# Covering a Toxin's Helical Face: Worked Steps in Antibody Design

The surface covered here is mostly helical, with loops at its edges. It offers greasy side chains, a few charged ones, and a stretch of exposed backbone. It belongs to a death-on-curing family toxin, part of a type II toxin-antitoxin system from a Bacillota bacterium. The binder is an antibody Fv, a heavy and a light variable domain. Every structure and outcome below is a computer prediction; none comes from an assay.

Target sequence: MIFYFSKGDVLHIHAKLIDDFGGSQGLRDEGMLESSIYTPLQTFASQDLYPTAVEKITRLSFGLAMDHPFIDGNKRIASAVLYLGLKANSFDFQASDREVIQEFLSLASGEITYMAFLSWVKSHIE

Starting design, heavy then light: VH: QVQLVQSGAELKKPGSSVKVSCKASGYSIFEYVTNWVKQAPGQGLEWIGRIFALRDRTHYNQDFKDKATLTVDKSTNTAYMELSSLRSEDTAVYYCARNADQAIDDWGQGTLVTVSS VL: DIQMTQSPSTLSASVGDRVTITCKASENIMTELSWYQQKPGKAPKLLIYGASNLQTGVPSRFSGSGSGTDFTLTISSLQPDDFATYYCGQYVEYHTTFGQGTKVEVK

The two are predicted to dock like this:
């Protein structure tokens, strides 16, 4: 059984992160949020496009960081769902917040691809 | 505003080489990936390779690894592609393009390289 | 390498038509696909990234859909400015590959 976040889960976690760390509450683009949440659940030819828990959670994290659905805290929510989602699926993610943010910056600069990011996440779980 | 300006058209003889420049403005070319793309007359787009100077990483299409050499000059904010041992099939328009957020997004105007016997 | 096959190669259409162009990948590329427009003598222009995300400044009559290996670019009501050649490109790994192009021309 794979744990995955609902839209409500992501909104709740984001609101709490903004309350704890500051910034502006709210969505910049609800369509981008929905895309980030539902893309990992897509199927192709009746098979999951992202079949494993690690793939689903990593794709969600990537979408939140890169597509900026929130006014503030997009990288923070992306990191939080990565940790929380992997833990909820019985994986122990061994990377600091700073390391995750660095990978997002490498993605944004075009230096690494999504597949490279996924490989990096896999190399940091136990 | 992000802009890539390429050097002018080149007329070359077979066996020679050419170095096409791609000057960036509005961003640091050192900190973003630059792609190079070939378009032969009447043909589609063919990816040559990419360079990310900040981490000293370059990737080539296998078909071009003995043909093209990619470099970046940080001091002039300029990327270069050198094509060696020119042949008639190297006649094409060559584009440089910035890669950000996983996709190629901003393109130079193109440089026509003509190789004639 | 991942092969990208576009269909059709040429398409004749009139202003106001709904135009559909397809792109098929030789293997699963998830949603890592972009669409480009190119007019004669001009550089390509990015229209769509991530299969369905509209680039800033691109008219809303353009839309993208699909995932895995089957992707579609749709122009809901063709305008005179839309007569051009369209390319898909995948970026799953460092090596980008493009489809062969689809020329949309006046009927």
């Amino acid at each position: 059984m794979i744990f995955y976040f609902s839209k409500g889960d992501v909104l709740h976690i984001h609101a709490k992160l903004i309350d704890d760390f500051g910034g502006s509450q709210g969505l910049r683009d609800e369509g981008m949020l929905e895309s980030s949440i539902y893309t990992p659940l897509q199927t192709f030819a009746s098979q999951d496009l992202y079949p494993t828990a690690v793939e689903k959670i990593t794709r969600l994290s990537f979408g939140l960081a890169m597509d900026h659905p929130f006014i503030d805290g997009n990288k923070r929510i992306a990191s939080a769902v990565l940790y929380l989602g992997l833990k909820a699926n019985s994986f122990d993610f061994q990377a600091s917040d700073r390391e995750v943010i660095q990978e997002f910056l490498s993605l944004a600069s075009g230096e690494i691809t999504y597949m490279a990011f996924l490989s990096w996440v896999k190399s940091h779980i136990e | 505003q992000v802009q890539l300006v390429q050097s002018g058209a080149e007329l070359k003889k077979p066996g020679s080489s050419v170095k096409v420049s791609c000057k960036a403005s509005g961003y640091s070319i050192f900190e973003y990936v630059t792609n190079w793309v070939k378009q032969a007359p009447g043909q589609g787009l063919e990816w040559i390779g990419r360079i990310f100077a900040l981490r000293d990483r370059t990737h080539y299409n296998q078909d071009f690894k003995d043909k093209a050499t990619l470099t970046v000059d940080k001091s002039t904010n300029t990327a270069y592609m050198e094509l060696s041992s020119l042949r008639s099939e190297d006649t094409a328009v060559y584009y440089c393009a910035r890669n950000a957020d996983q996709a190629i997004d901003d393109w130079g105007q193109g440089t026509l390289v003509t190789v004639s016997s | 390498d991942i092969q990208m096959t576009q269909s059709p190669s040429t398409l004749s259409a009139s202003v106001g038509d709904r135009v559909t162009i397809t792109c098929k990948a030789s293997e699963n590329i998830m949603t890592e696909l972009s669409w480009y427009q190119q007019k004669p003598g001009k550089a390509p222009k990015l229209l769509i990234y991530g299969a369905s995300n509209l680039q800033t400044g691109v008219p809303s009559r353009f839309s993208g859909s699909g995932s895995g290996t089957d992707f579609t670019l749709t122009i809901s009501s063709l305008q005179p400015d839309d007569f051009a050649t369209y390319y898909c490109g995948q970026y799953v790994e460092y090596h980008t590959t493009f489809g062969q192009g689809t020329k949309v021309e006046v009927k």

Numbering runs sequentially along each chain. In the starting model, the heavy chain covers the target's 107–113 stretch: Tyr32 and Phe52 sit against Ser109, Arg55 pairs with the acid Glu111, and the Gln102 side chain hydrogen-bonds to backbone. The light chain reaches the target's Arg59 through Thr31 and Glu32, Met32 through Asn53, and Ile112 and Thr113 through Tyr94.

## Step 1: CDR-H3 with two light-chain loops

Q: Do heavy Ala100 to Leu and Asp101 to Gly, with light Thr31 to Ile and Tyr94 to Asp, compromise binding relative to the best design so far, here the start?

A: Yes, predicted binding is worse, and the start stands. Before the change, heavy Asp101 shares a backbone hydrogen bond with the target's Ala108, light Thr31 hydrogen-bonds to Arg59, and light Tyr94 lies against Ile112 and Thr113. The model of the variant gives no reliable placement for the new residues. Swapping aromatic Tyr94 for a small acid probably forfeits nonpolar contact, but four mutations together leave the blame unassigned.

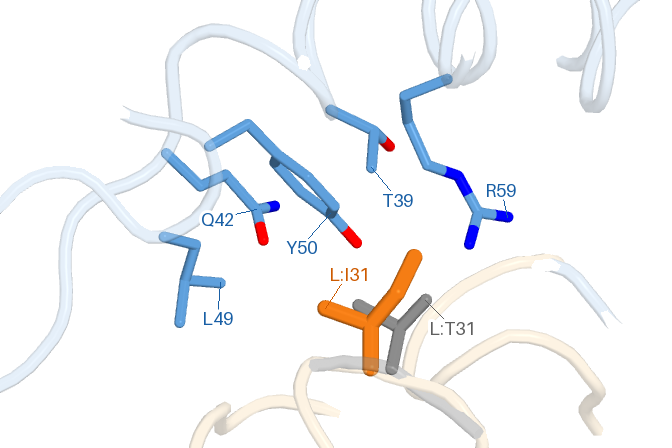
Light Thr31 to Ile, with the old side chain gray, the new one orange, and the target's Thr39, Gln42, Leu49, Tyr50 and Arg59 blue. The close-ups each come from a single predicted structure, whose polar contacts are dashed; the text goes by what most predictions agree on, which may be fewer bonds.

## Step 2: light position 92

Q: Will light Val92 to Tyr let the binder engage the target more strongly?

A: No, far less strongly, by prediction; the start is kept. Val92 sits in CDR-L3 and only grazes the target's Thr113 and Met115. Tyr is much larger, so crowding is a plausible cause in this setting. The modelled complex is too uncertain to show where the ring goes.

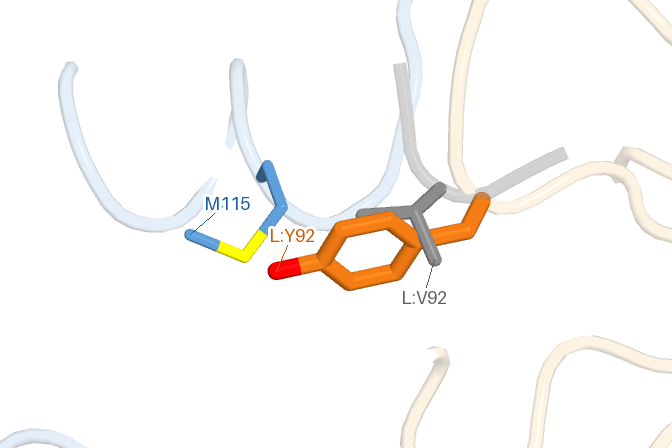
Light Val92 to Tyr, beside the target's Met115.

## Step 3: heavy position 100

Q: Hey, heavy Ala100 to Gly: good idea or bad idea for binding?

A: Bad idea; predicted binding drops, and the start remains the best design so far. Ala100, in CDR-H3, makes only light contact with the target's Ala108. Gly removes its methyl group and may loosen the loop, which could matter more than the small contact itself. The variant's pose is not trustworthy enough to check.

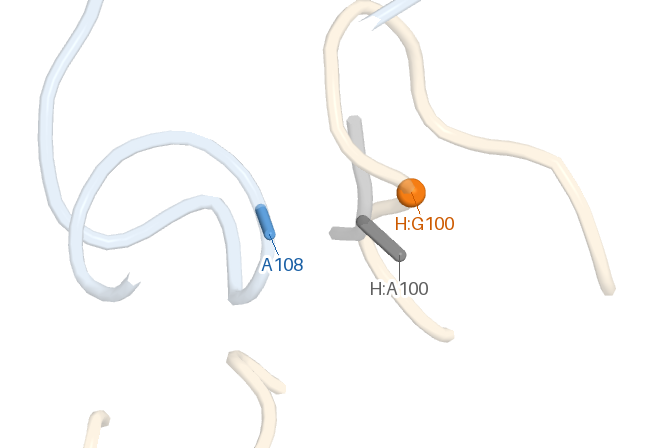
Heavy Ala100 to Gly, beside the target's Ala108.

## Step 4: CDR-L1 and CDR-L3

Q: Explain whether the variant with light Asn28 to Thr, Thr31 to Ile and Glu93 to Tyr gains or loses affinity for the target compared with the best design so far.

A: It gains affinity, by a large predicted margin, and all three mutations carry forward. Light Ile31 trades a hydrogen bond to the target's Arg59 for contact with Thr39 and Arg59. Tyr93 touches Thr113 and Met115 lightly, where Glu93 touched only Thr113. Thr28 loses a slight contact with Leu49. Elsewhere, light Asn53 and Ser67 gain hydrogen bonds to Ser35 and the Thr43 backbone, while heavy Arg57 loses its salt bridge with Glu111. Less polar side chains may suit this patch better, though the three mutations cannot be separated.

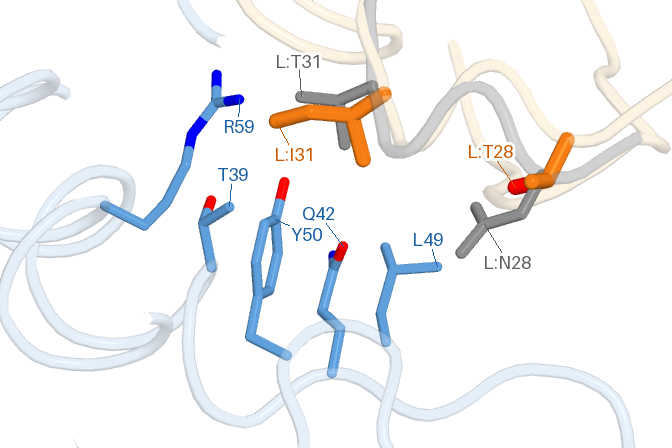
Light Thr31 to Ile and Asn28 to Thr, with the target's Thr39, Gln42, Leu49, Tyr50 and Arg59.

## Step 5: CDR-H1 with CDR-L3

Q: Is binding better after heavy Val33 to Ala, light Val92 to Tyr and light Tyr93 to Gln, or not?

A: Not. It's predicted to be far worse, so the step 4 design stays. Heavy Val33 rests against the target's Gly110 and shares a backbone hydrogen bond with Ser109; Ala offers less nonpolar surface. Light Val92 and Tyr93 both touch Thr113 and Met115 only slightly, and Gln93 gives up an aromatic ring. Any of these could contribute, and the new contacts cannot be read with confidence.

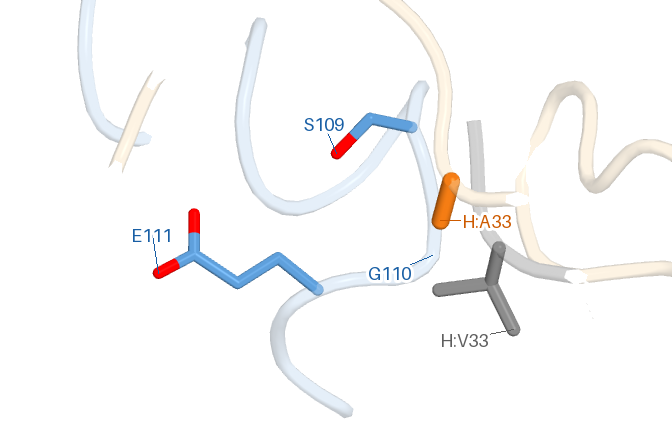
Heavy Val33 to Ala, with the target's Ser109, Gly110 and Glu111.

## Step 6: CDR-H2 with CDR-L1 and CDR-L2

Q: Do heavy Phe52 to Tyr and light Ile31 to Gln, Glu32 to Tyr and Asn53 to Phe make the binder–target association less stable?

A: Yes, the modelled association becomes far less stable, and the step 4 design is retained. Light Glu32 forms a salt bridge with the target's Arg59, and Tyr cannot replace that charge. Light Asn53 also loses its polar group, which hydrogen-bonds to Ser35. Loss of the Arg59 pairing is a likely factor, but the mutations come as a group and the variant has no dependable pose.

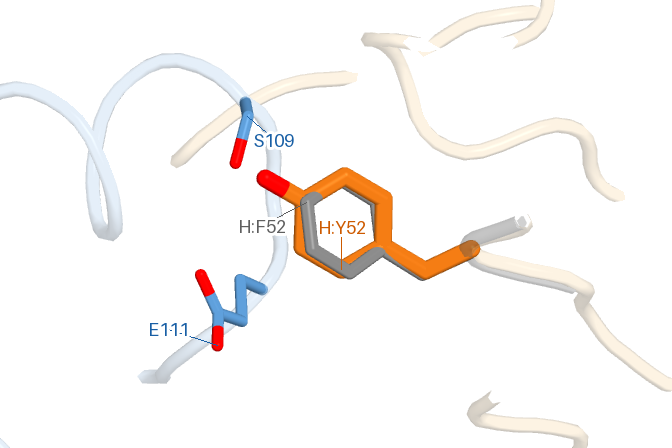
Heavy Phe52 to Tyr, laid onto the earlier design's pose, with the target's Ser109 and Glu111.

## Step 7: both chains, four positions

Q: Do heavy Arg57 to Asn and Asp101 to Asn, with light Ile31 to Val and Tyr91 to Thr, compromise binding relative to the best design so far?

A: No, the prediction is an improvement, and all four are carried forward. Heavy residue 57 has no lasting contact before or after. Heavy Asn101 keeps the backbone hydrogen bond with the target's Ala108 while shedding a negative charge. Light Val31 still covers Thr39 but leaves Arg59, and Thr91 grazes Thr113. Light Val92 now hydrogen-bonds to Thr113 through its own backbone, and Tyr94 rests on Ile112. Those added CDR-L3 contacts may help; which mutation brings them is unclear.

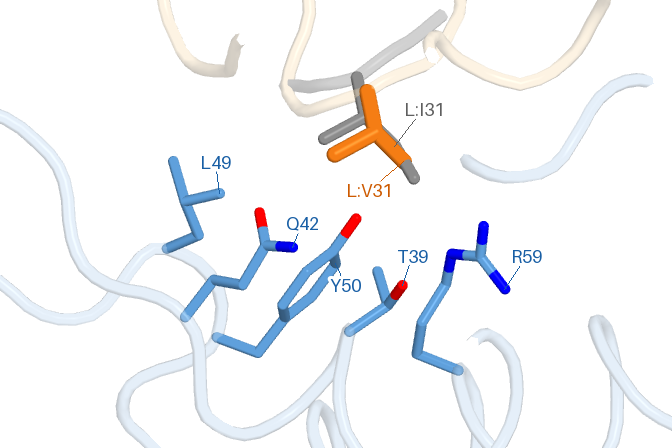
Light Ile31 to Val, with the target's Thr39, Gln42, Leu49, Tyr50 and Arg59.

## Step 8: heavy position 32

Q: Will heavy Tyr32 to Glu let the binder engage the target more strongly?

A: No, far less strongly, the model predicts; the step 7 design holds. Tyr32, in CDR-H1, lies against the target's Ser109, whereas Glu32 finds no stable partner. Neighboring Val33 loses its contacts with Ser109 and Gly110, and Arg55 no longer rests on Glu111. New hydrogen bonds from heavy Arg50 and Asn99 don't compensate. The likely reason is that a charged chain cannot replace the broad aromatic ring.

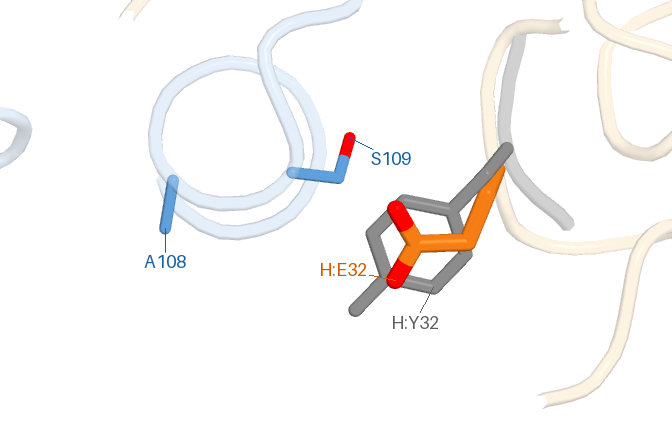
Heavy Tyr32 to Glu, with the target's Ala108 and Ser109.

## Step 9: light position 52

Q: Hey, light Ser52 to Asp: good idea or bad idea for binding?

A: Bad idea; predicted binding falls, and the step 7 design stays. Residue 52, in CDR-L2, brushes the target's Ser35 either way. The change shows next door, where light Asn53 loses hydrogen bonds to Ser35 and Asp67. Heavy Gln102 also leaves Met66, while light Tyr93 gains contact with Met115 and Ala116. An extra negative charge beside Asn53, which works close to the acid Asp67, may be what hurts.

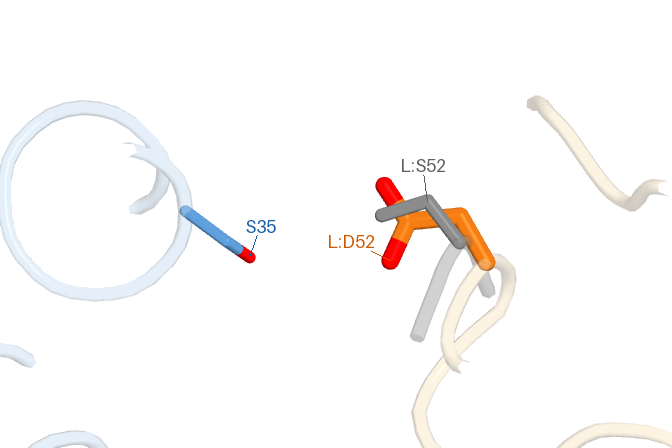
Light Ser52 to Asp, beside the target's Ser35.

## Step 10: light position 92 again

Q: Explain whether the light Val92 to Tyr variant gains or loses affinity for the target compared with the best design so far.

A: It gains affinity, by prediction, and Tyr92 is carried forward. Its ring now rests on the target's Met115, a sensible match of aromatic and nonpolar surface. In exchange, the backbone hydrogen bond to Thr113 goes, as does light Met30's contact with Tyr114 and Met115. The same mutation fares badly in step 2, so its value seems to depend on the surrounding residues; the contacts don't show which ones.

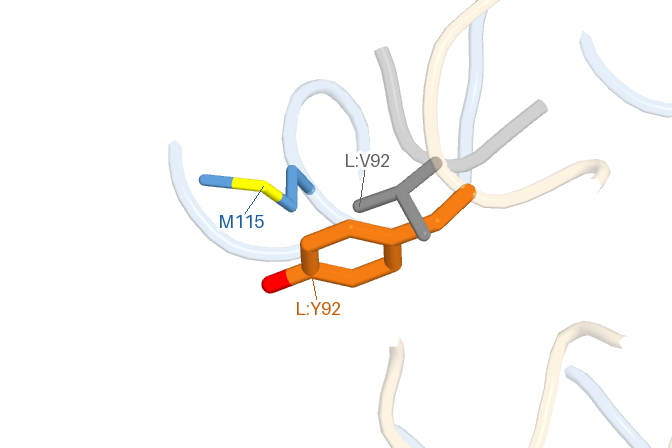
Light Val92 to Tyr in the later design, beside the target's Met115.

## Step 11: CDR-H1 with the light chain's Met32 contacts

Q: Is binding better after heavy Tyr32 to Ser and light Val31 to Gln, Tyr49 to Ile and Leu54 to Met, or not?

A: Not. The prediction is far worse, and the step 10 design remains. Heavy Tyr32 covers the target's Ser109, light Val31 covers Thr39, and light Tyr49 lies on Met32, with Leu54 close by. Two aromatic rings vanish at once, a probable loss of contact area. No single mutation can be singled out, and the variant's interface is not reliably modelled.

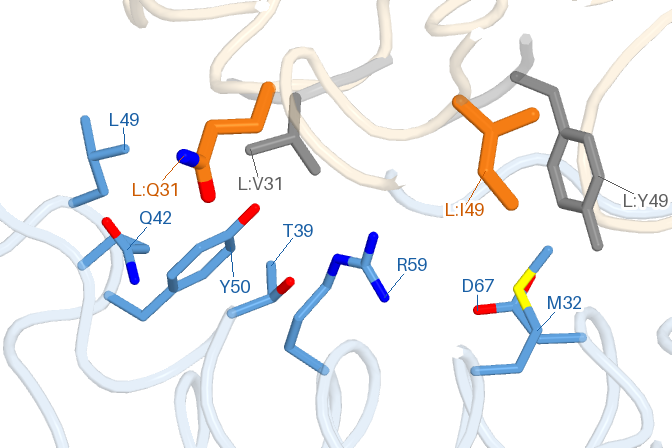
Light Val31 to Gln and Tyr49 to Ile, with the target's Met32, Thr39, Gln42, Leu49, Tyr50, Arg59 and Asp67.

## Step 12: arginines in CDR-H3

Q: Do heavy Phe52 to Tyr, Asn101 to Arg and Gln102 to Arg, with light Gln55 to His, make the binder–target association less stable?

A: Yes, it is predicted to be far less stable, so the step 10 design is kept. There are gains: heavy Tyr52 hydrogen-bonds to the target's Ser109, Arg101 reaches His68, and Arg102 forms a salt bridge with Asp67. But Arg102 gives up Gln102's hydrogen bonds to the backbone of Leu107 and Ile112, and it sits near Arg59. That like-charge repulsion is a plausible cost, though the mutations are not tested apart. Light residue 55 has no steady contact in either form.

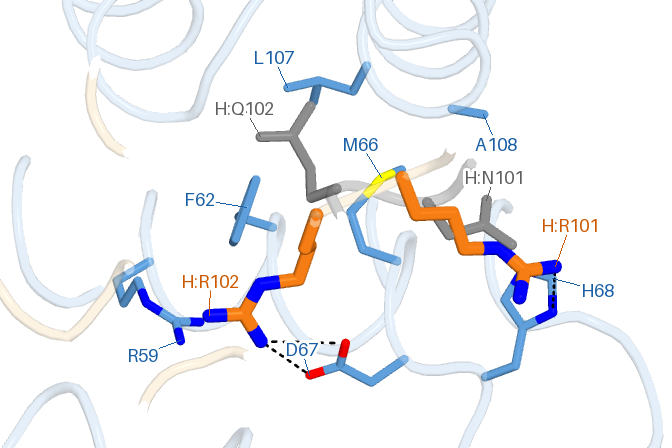
Heavy Gln102 to Arg and Asn101 to Arg, with the target's Arg59, Phe62, Met66, Asp67, His68, Leu107 and Ala108.

## Step 13: CDR-H1 with CDR-L1 and framework

Q: Do heavy Glu31 to Asn and Tyr32 to Arg, with light Met30 to Trp and Tyr49 to Gln, compromise binding relative to the best design so far?

A: Yes, heavily, according to the prediction, and the step 10 design stands. Light Met30 nestles against the target's Leu49 and Tyr50, where bulkier Trp may not fit. Heavy Tyr32 and light Tyr49 also lose the rings that meet Ser109 and Met32. The causes cannot be untangled, and the new pose is unreliable.

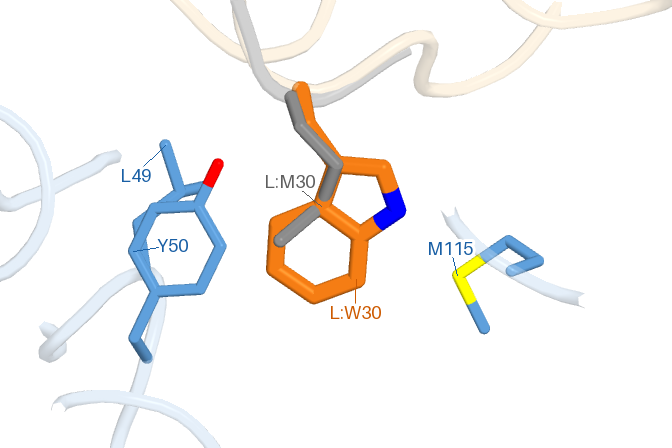
Light Met30 to Trp, with the target's Leu49, Tyr50 and Met115.

## Step 14: CDR-H1 with CDR-L1 and CDR-L2

Q: Will heavy Tyr32 to Gln, with light Val31 to Ile and Leu54 to Trp, let the binder engage the target more strongly?

A: No, far less strongly, as modelled; the step 10 design stays. Heavy Gln32 makes only faint contact with the target's Ala108 and Ser109. Light Ile31 regains Arg59 alongside Thr39, yet Trp54 loses touch with Met32. Heavy Asn101 drops its contacts with Met66 and Ala108, and light Asn53 its hydrogen bond to Asp67. The missing Tyr32 ring is a reasonable suspect, not an isolated one.

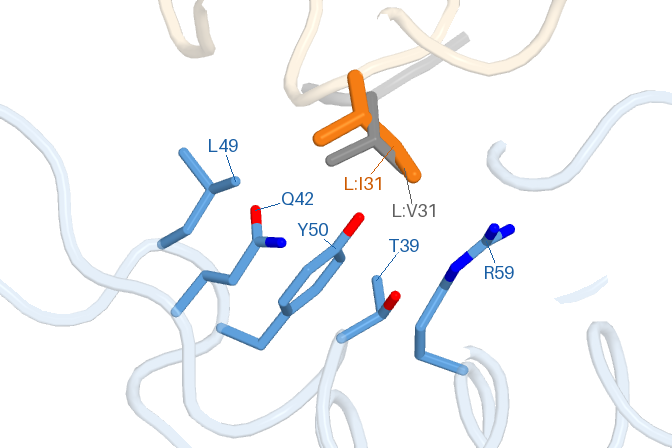
Light Val31 to Ile, with the target's Thr39, Gln42, Leu49, Tyr50 and Arg59.

## Step 15: light position 93

Q: Hey, light Tyr93 to Leu: good idea or bad idea for binding?

A: Bad idea; predicted binding drops sharply, and the step 10 design is unchanged. Tyr93 touches the target's Thr113 and Met115 only lightly, so the listed contacts don't explain so large a fall. Leu is nonpolar too, which hints that the aromatic ring itself matters here. The variant's own placement is uncertain.

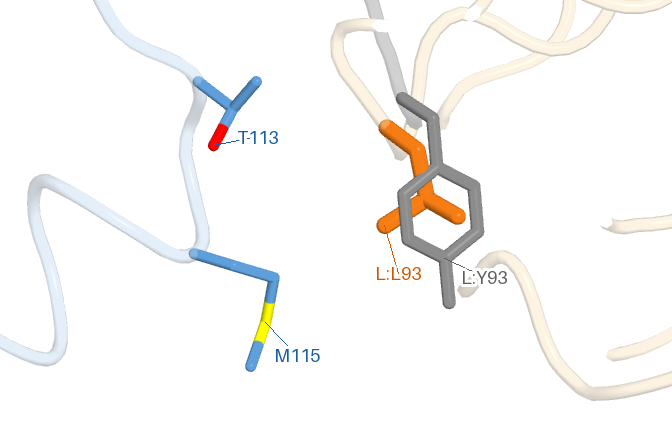
Light Tyr93 to Leu, with the target's Thr113 and Met115.

## Step 16: CDR-H3 with three light-chain positions

Q: Explain whether the variant with heavy Gln102 to Glu and light Met30 to Ile, Tyr49 to Val and Asn53 to Ser gains or loses affinity for the target compared with the best design so far.

A: It loses affinity, by a large predicted margin, and none of the four is kept. Heavy Gln102 lies on the target's Phe62 and Met66 and hydrogen-bonds to the backbone of Leu107 and Ile112. Light Asn53 hydrogen-bonds to Ser35 and Asp67. Giving Gln102 a negative charge and trimming three light-chain contacts probably all weaken the fit, in shares the model cannot reveal.

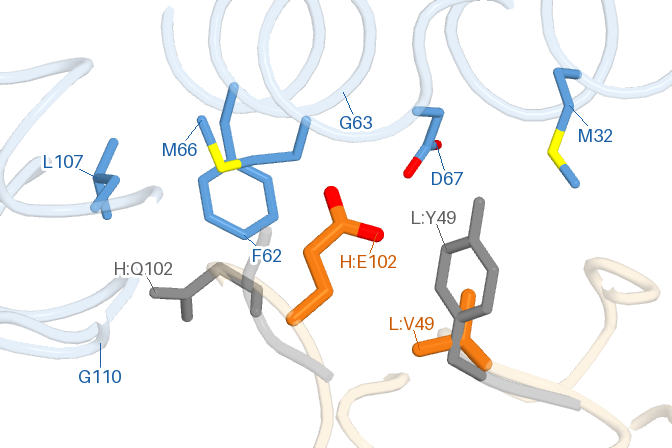
Heavy Gln102 to Glu and light Tyr49 to Val, laid onto the earlier design's pose, with the target's Met32, Phe62, Gly63, Met66, Asp67, Leu107 and Gly110.

## The overall best

The step 10 design finishes as the overall best, predicted to bind far better than the start. It carries heavy Asn57 and Asn101, and light Thr28, Val31, Thr91, Tyr92 and Tyr93.

Final design, heavy then light: VH: QVQLVQSGAELKKPGSSVKVSCKASGYSIFEYVTNWVKQAPGQGLEWIGRIFALRDNTHYNQDFKDKATLTVDKSTNTAYMELSSLRSEDTAVYYCARNANQAIDDWGQGTLVTVSS VL: DIQMTQSPSTLSASVGDRVTITCKASETIMVELSWYQQKPGKAPKLLIYGASNLQTGVPSRFSGSGSGTDFTLTISSLQPDDFATYYCGQTYYYHTTFGQGTKVEVK

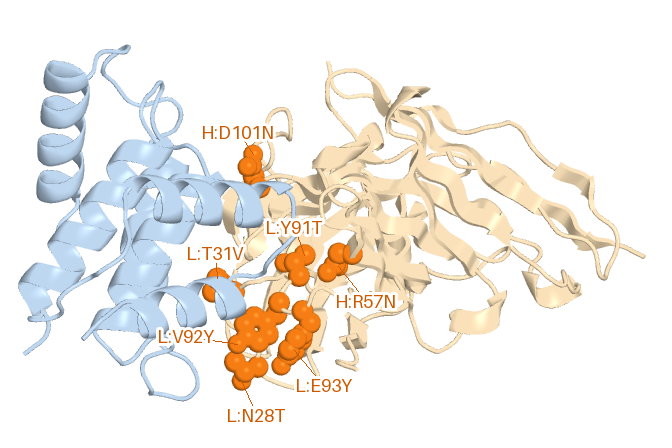
The whole final complex, with the target pale blue, the binder pale orange, and the side chains that differ from the start as orange spheres.

## What this target wants from a binder

The predictions favor an aromatic residue at heavy 32, against the target's Ser109. Glu fails there alone, and Ser, Arg and Gln fail in company. At heavy 102 they favor a neutral, polar Gln that can reach the Leu107 and Ile112 backbone while lying on Phe62 and Met66; Arg and Glu both appear in losing groups. Heavy 100 prefers Ala to Gly, and heavy Arg55 suits the acid Glu111.

On the light chain, Tyr93 is favored over Leu, and Tyr92 pays off against Met115 only in the later design. Small nonpolar residues at 31 suit Thr39, though Ile appears in both winning and losing groups. Glu32 pairs with Arg59, Tyr49 covers Met32, and Asn53 serves Ser35 and Asp67; their replacements lose only in groups, so these lessons are tentative.

The predictions advise against adding acid at light 52, putting charge at heavy 32, or trading away several contact residues at once.